Interviewer: The starting design is an 85-residue minibinder against conserved oligomeric Golgi complex subunit 2 from Mytilus galloprovincialis.

The target, possibly one domain of that protein: MFDIFSSLAEQYYSSTSDVLTSVKKMEESLKRLKKGRGTDKSSGSQGFTDDDKIRQQVMIDIENYGQQITNYGVDPAVLEHYQKLLQLSSEAKSAMTTSN

The starting binder: SPPEEIREIYRKLDEIRIENLLFPAVFKYMEKGMSPDEIYEKGKKAIEDYAKKNPDKISPEILELALEVLKKAIEKVKEYKAKKS

Co-folded model of the target and the binder:
């Protein structure tokens, strides 16, 4: 069971890192378009709301995965890539806090 | 944000959640001696029955994704167990 969760956590970390990078790229692209065109906030406001919803969902999903690991009798603290997932979750939270 | 990129991200998140549910379950059933074909048929029926009972929670797109992930989970666990023999 540990080996399956270890393999799954590594895959999960890679996929989640890609998702958060995509979200950051979308935010930067909107920021550049706004600056280059002089466009005001209205379009960017909807984009930021969606980006924060995605970040919140990522945080929730990582927490739920930790509960599942525990329910299968595995200790999340010994899963290297789950600890990395927690780091990604913290980064996502900070990104939302900075927007507020 | 472009609607297509956002939709792709949510699809990826759905895929991850389904993987997290199905991979450990498939492994557990294989450890109990269930064959890959039996796991697929049992899992497919369970997924389809859930979708019929909960049409507001499971879209046709999510149903198709869940069946795809079930196949992937079975193949990956088969490979894992083959390496242990």
């Amino acid at each position: 069971m540990f080996d399956i969760f270890s393999s799954l956590a590594e895959q999960y970390y890679s996929s989640t890192s890609d998702v958060l990078t995509s979200v950051k790229k979308m935010e930067e692209s909107l920021k550049r378009l706004k600056k280059g065109r002089g466009t005001d906030k209205s379009s960017g406001s909807q984009g930021f709301t969606d980006d924060d919803k995605i970040r919140q969902q990522v945080m929730i999903d990582i927490e739920n995965y930790g509960q599942q690991i525990t329910n299968y009798g595995v200790d999340p603290a010994v899963l290297e890539h789950y600890q990395k997932l927690l780091q990604l979750s913290s980064e996502a939270k900070s990104a939302m806090t900075t927007s507020n | 944000s472009p609607p297509e990129e956002i939709r792709e991200i949510y699809r990826k998140l759905d895929e991850i959640r389904i993987e997290n549910l199905l991979f450990p379950a498939v492994f557990k059933y294989m450890e109990k001696g269930m064959s890959p074909d039996e796991i697929y048929e049992k899992g497919k029926k369970a997924i389809e029955d859930y979708a019929k009972k909960n049409p507001d929670k499971i879209s046709p797109e999510i149903l198709e994704l869940a069946l795809e992930v079930l196949k992937k989970a079975i193949e990956k666990v088969k490979e894992y167990k083959a390496k242990k023999s």

How does it sit?

Designer: Its first helix lies along a helical surface of the target. At one end, binder Ile6 and Ile9 meet target Met26. Midway, binder Arg17 forms a salt bridge with target Asp61. Farther along, binder Phe23, Pro24 and Phe27 cover a hydrophobic patch including target Ile4, Phe5 and Leu8, with Tyr80 reaching in from the binder's third helix. All structures and binding outcomes here are computed, not measured.

Interviewer: What comes of glycine in place of the binder's Leu21, which grazes target Gln68, and tyrosine in place of Phe27, which rests on target Met1 and Ile4?

Designer: The candidate is predicted to bind about as well as its parent, the best design so far, which therefore stays. Both positions keep their contacts, suggesting that the added hydroxyl and the lost side chain matter little.

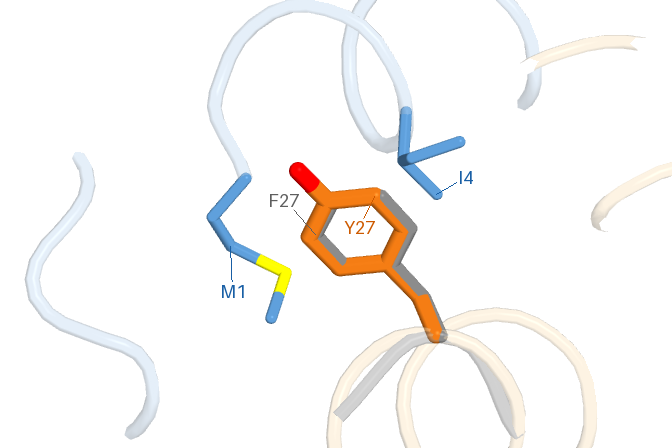
Tyrosine (orange) in place of Phe27 (gray), beside target Met1 and Ile4 (blue). Each close-up shows one of several predicted models, with close polar atoms joined by dashes; the text follows the consensus of the predictions, so the two can differ.

Interviewer: Binder Asn20 contacts target Tyr12 and Tyr65, and its backbone hydrogen-bonds to target Gln68. How about valine in place of Asn20, with glutamate in place of Lys57, a loop residue without lasting target contact?

Designer: They are level by the score and are not kept. Valine touches the same tyrosines and retains the backbone bond, which needs no particular side chain.

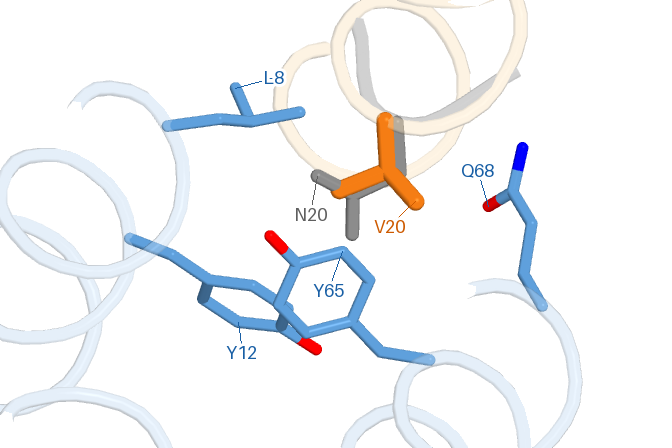
Valine in place of Asn20, among target Leu8, Tyr12, Tyr65 and Gln68.

Interviewer: And tyrosine in place of Glu19, which hydrogen-bonds from the first helix to target Gln11?

Designer: That candidate is predicted to bind better and becomes the parent. Tyrosine still bonds to target Gln11 and also lies against target Leu8, so its ring and hydroxyl probably suit this boundary between nonpolar and polar surface. Elsewhere, binder Lys28 reaches target Met1, while binder Tyr80 loses a hydrogen bond to target Asp3.

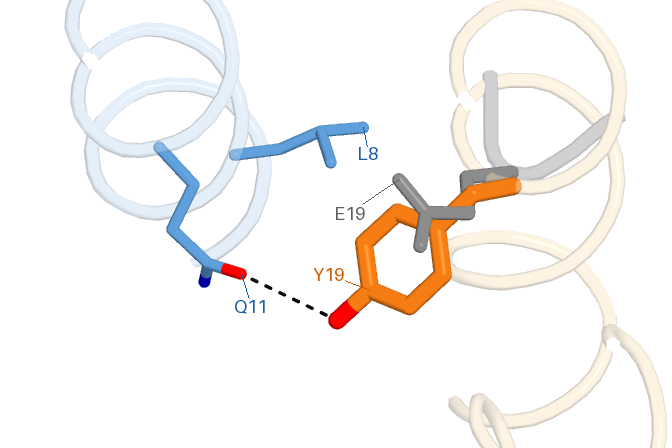
Tyrosine in place of Glu19, beside target Leu8 and Gln11.

Interviewer: What about tryptophan in place of that Tyr19, with methionine in place of Tyr80, now against target Ile4 and Ser7?

Designer: Predicted binding hardly changes, so the parent stands. Tryptophan keeps the bond to target Gln11 but loses Leu8, and methionine only brushes target Ile4. New contacts may compensate: binder Ser1 meets target Met26, and the backbone of binder Ala25 bonds to target Tyr72.

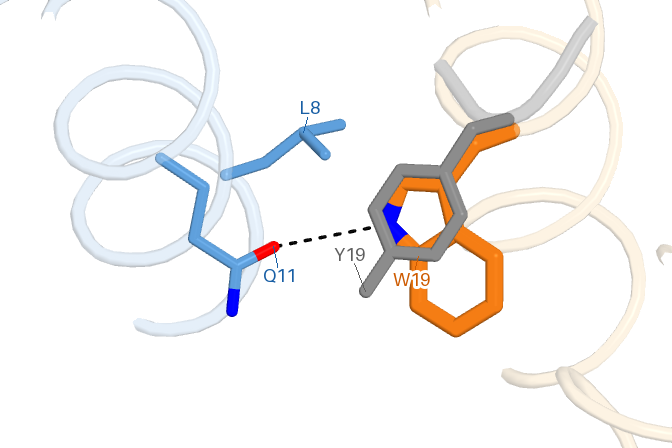
Tryptophan in place of Tyr19, with target Leu8 and Gln11.

Interviewer: Binder Pro24 nestles among target Phe5, Leu8 and Tyr72. How does histidine in place of Pro24 fare, together with phenylalanine in place of Tyr80?

Designer: The pair is inferior by the score and is dropped. Both positions retain their neighbors, but binder Asn20 loses its bond to target Gln68, and binder Lys28 leaves target Met1. A larger, polar histidine may fit this hydrophobic spot poorly, though the candidate doesn't separate the two substitutions.

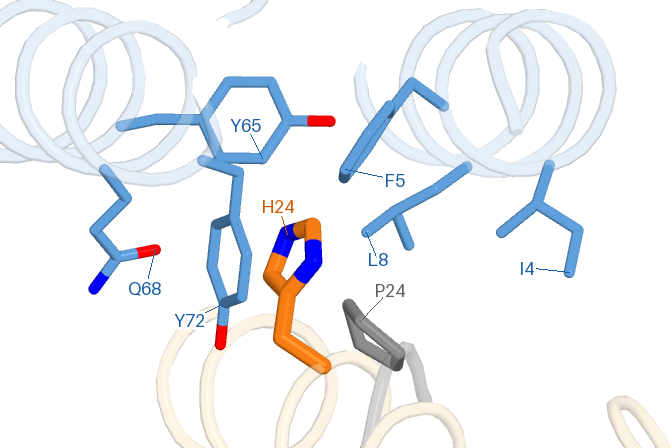
Histidine in place of Pro24, with target residues including Phe5, Leu8 and Tyr72.

Interviewer: Suppose valine in place of Asn20, by target Tyr12 and Tyr65, comes with histidine in place of Lys28, which touches target Met1.

Designer: This candidate is superior by the score, and both substitutions carry forward. Val20 keeps the target tyrosines without the bond to Gln68, His28 has no stable partner, and binder Tyr80 gains a hydrogen bond to the backbone of target Ile4. Nonpolar valine may suit those rings, but it brought no gain in its earlier pairing, so neither substitution can take sole credit.

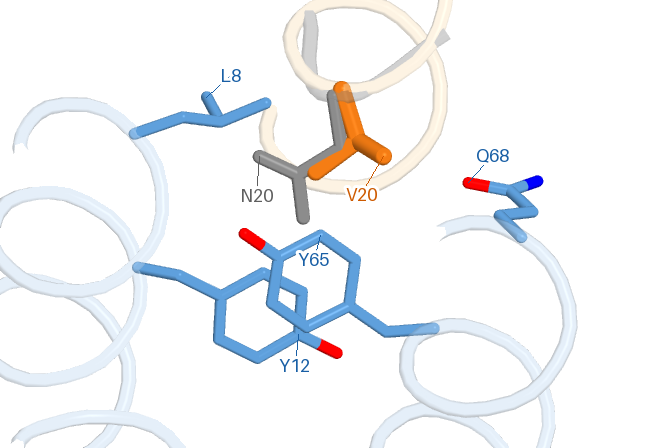
Valine in place of Asn20, near target Leu8, Tyr12, Tyr65 and Gln68.

Interviewer: Consider leucine in place of Phe23, which covers target Ile4 and Leu8, plus phenylalanine in place of Tyr80, which contacts target Asp3, Ile4 and Ser7.

Designer: The result is predicted to bind worse, so neither is kept. Those neighbors remain, but phenylalanine lacks the hydroxyl for the backbone bond to target Ile4. Either that loss or leucine's smaller surface could be responsible.

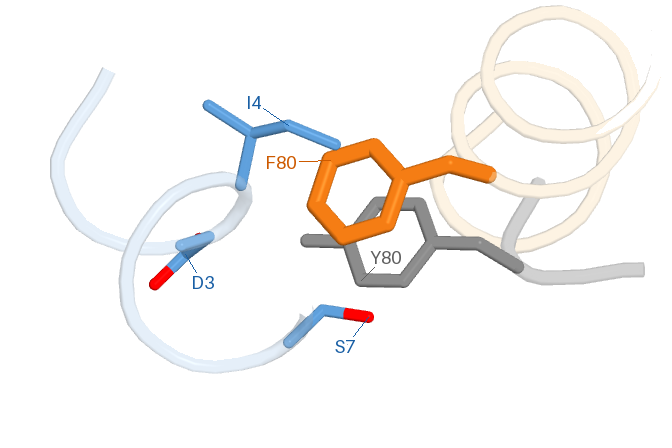
Phenylalanine in place of Tyr80, against target Asp3, Ile4 and Ser7.

Interviewer: What does isoleucine in place of Leu21 do, at the fringe of target Gln68?

Designer: By the score it is a tie, and the parent stays. Isoleucine also just skims that residue, so its different branching probably has little to act on.

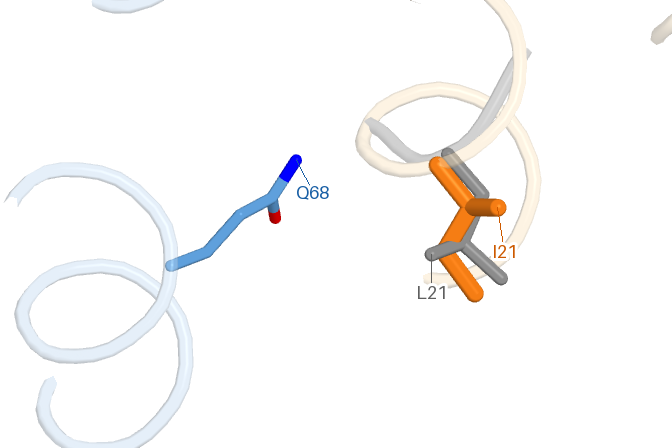
Isoleucine in place of Leu21, near target Gln68.

Interviewer: Take glutamate in place of Tyr19, which holds target Leu8 and Gln11, and histidine in place of Tyr80, which bonds to target Ile4.

Designer: That candidate is predicted to bind far worse and is set aside. Glutamate only grazes target Leu8 and loses Gln11, while histidine gives up target Ser7 and the backbone bond. Losses at either position could contribute.

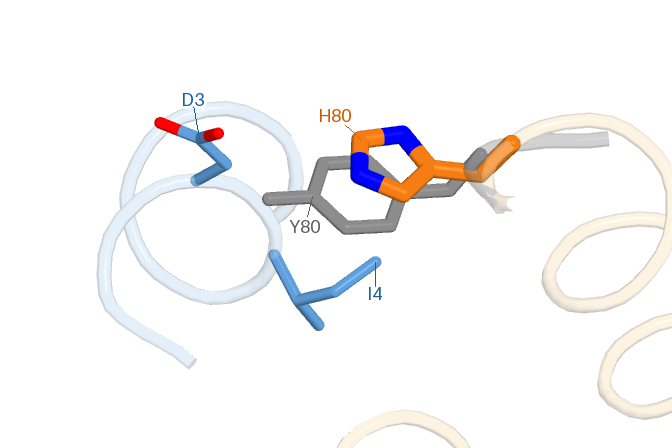
Histidine in place of Tyr80 by target Asp3 and Ile4, with the old binder laid onto the new pose.

Interviewer: And valine in place of Ile16, which sits midway along the first helix against target Tyr12 and Ser15?

Designer: It is inferior by the score, so isoleucine remains. Valine touches target Tyr12 but no longer Ser15. With one carbon fewer, it probably cannot span both.

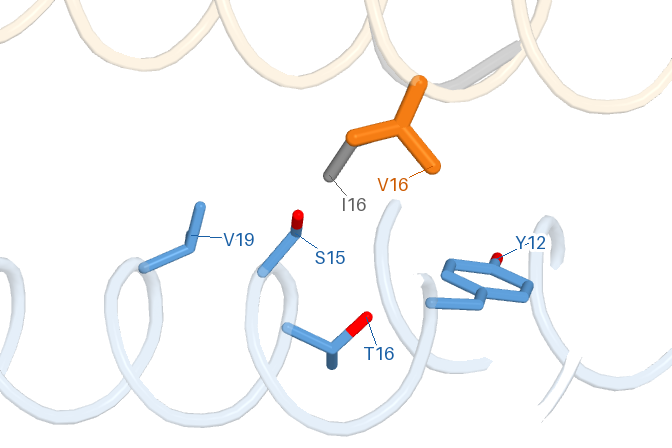
Valine in place of Ile16, among target Tyr12, Ser15, Thr16 and Val19.

Interviewer: In the binder's third helix, Lys76 brushes target Gln11. What happens with arginine in place of Lys76?

Designer: Predicted binding is about the same, and lysine stays. Arginine's contact is equally marginal, so exchanging these positive side chains seems to offer nothing new.

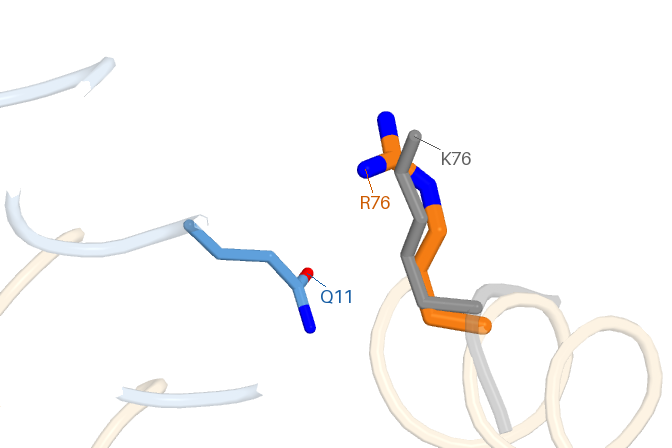
Arginine in place of Lys76, near target Gln11.

Interviewer: How about glutamate in place of Tyr19 alone, where the ring meets target Leu8 and Gln11?

Designer: It is far inferior by the score and is discarded. Glutamate scarcely reaches either residue, and the hydrogen bond disappears. Binder Tyr80 also trades target Ser7 and its backbone bond for a bond to target Asp3. I infer that the ring at 19 helps seat this whole region.

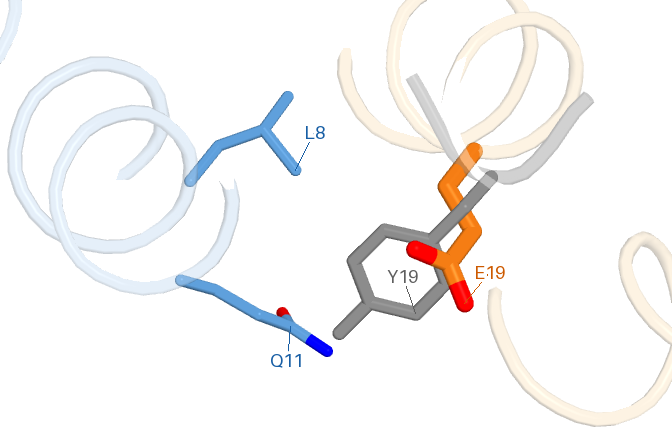
Glutamate in place of Tyr19, beside target Leu8 and Gln11.

Interviewer: What of glutamine in place of that same Tyr19, with valine in place of Ile9, which leans on target Ile54?

Designer: Together they are predicted to bind far worse, leaving the parent unchanged. Valine keeps target Ile54, but glutamine loses target Gln11 and nearly loses Leu8. Binder Tyr80 again gives up target Ser7 and its backbone bond. The resemblance to glutamate points to the missing ring more than to charge, although valine may contribute.

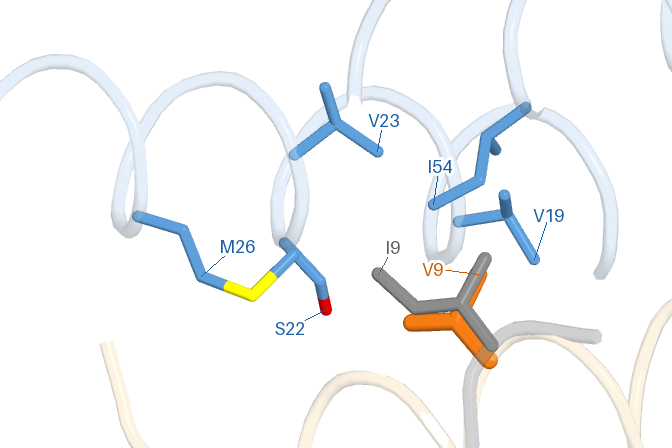
Valine in place of Ile9, with target residues including Ser22, Met26 and Ile54.

Interviewer: Near the binder's amino terminus, Glu5 now only skims target Met26. What about glutamine in place of Glu5?

Designer: The two are comparable by the score, so glutamate stays. Glutamine settles more closely against that methionine, but this peripheral contact appears to add little.

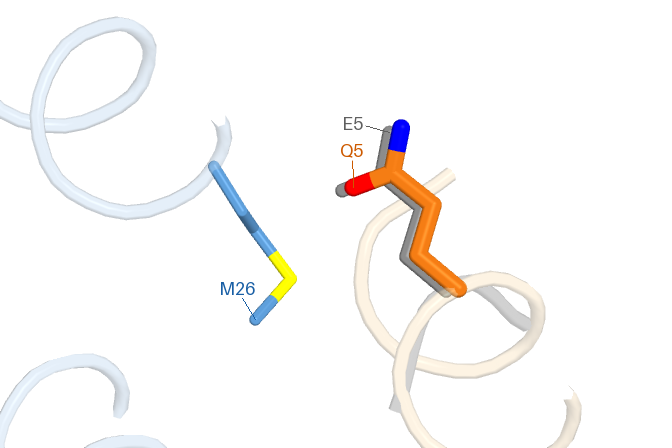
Glutamine in place of Glu5, beside target Met26.

Interviewer: Suppose we have phenylalanine in place of Tyr80, with its bond to target Ile4, and asparagine in place of Lys84, which has no regular target partner.

Designer: That is predicted to bind about equally well and is not adopted. The ring still covers target Asp3, Ile4 and Ser7, without the hydrogen bond. The hydroxyl thus looks dispensable, which shifts suspicion in the earlier pairs toward the binder's His24 and Leu23.

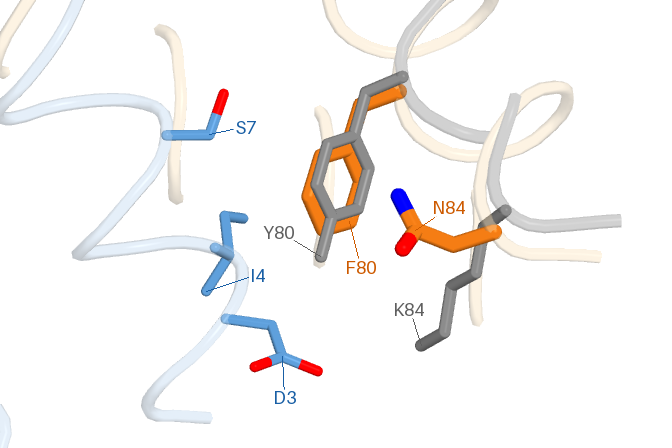
Phenylalanine in place of Tyr80 and asparagine in place of Lys84, with target Asp3, Ile4 and Ser7.

Interviewer: And tyrosine in place of Phe27, against target Ile4, with glutamate in place of Asp49, a second-helix residue without steady contact?

Designer: The score shows no real difference, and the parent holds. Tyrosine meets the same isoleucine, presumably because either ring serves, and glutamate finds no partner on the target.

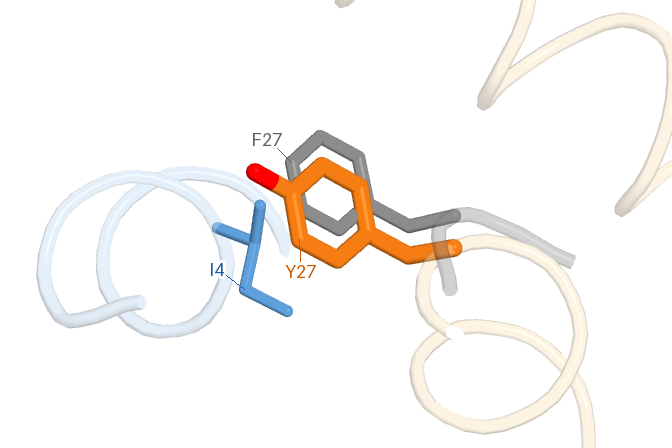
Tyrosine in place of Phe27, against target Ile4.

Interviewer: What does aspartate in place of Tyr19 do, at target Leu8 and Gln11?

Designer: It is predicted to bind far worse, so tyrosine stays. The short, charged side chain hardly reaches either residue and probably suits the leucine poorly. Binder His28 picks up target Tyr72, but binder Tyr80 loses target Ser7 and its backbone bond.

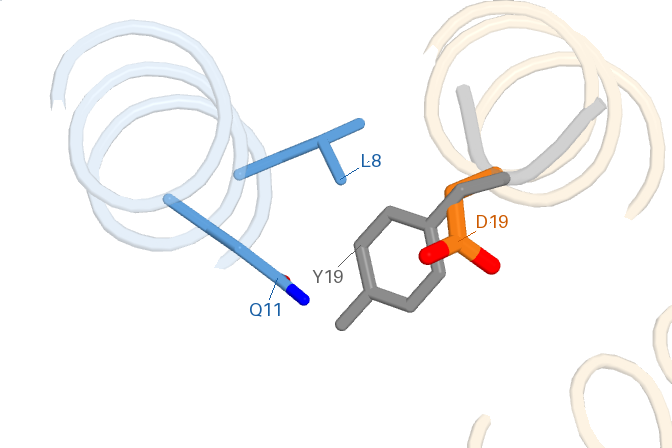
Aspartate in place of Tyr19, beside target Leu8 and Gln11.

Interviewer: Which design is best overall?

Designer: The one with tyrosine in place of Glu19, valine in place of Asn20 and histidine in place of Lys28. It is predicted to bind far better than the start, with a confidently modelled interface.

Its sequence: SPPEEIREIYRKLDEIRIYVLLFPAVFHYMEKGMSPDEIYEKGKKAIEDYAKKNPDKISPEILELALEVLKKAIEKVKEYKAKKS

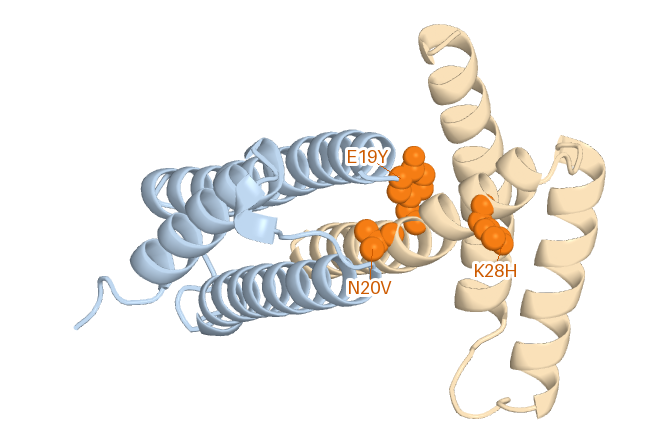
The final complex, with the target pale blue, the binder pale orange and side chains that differ from the start as orange spheres.

Interviewer: So what does this target want from a binder?

Designer: The predictions favor a long, mostly hydrophobic helical face. Binder Ile6, Ile9, Tyr10, Lys12 and Leu13 cover the region around target Val19, Met26 and Ile54, and binder Arg17 pairs with target Asp61, though none of these is tested alone. The clearest preference is a large aromatic at binder position 19 that can hydrogen-bond to target Gln11. Position 16 favors isoleucine's reach over valine's, while valine fits position 20, against target Tyr12 and Tyr65.

Paired substitutions suggest, less firmly, keeping binder Phe23 and Pro24 on the patch around target Leu8. Either phenylalanine or tyrosine seems to serve at binder positions 27 and 80, over target Ile4, and conservative changes at the fringes offer little. Above all, the predictions favor avoiding glutamate, aspartate and probably glutamine at binder position 19.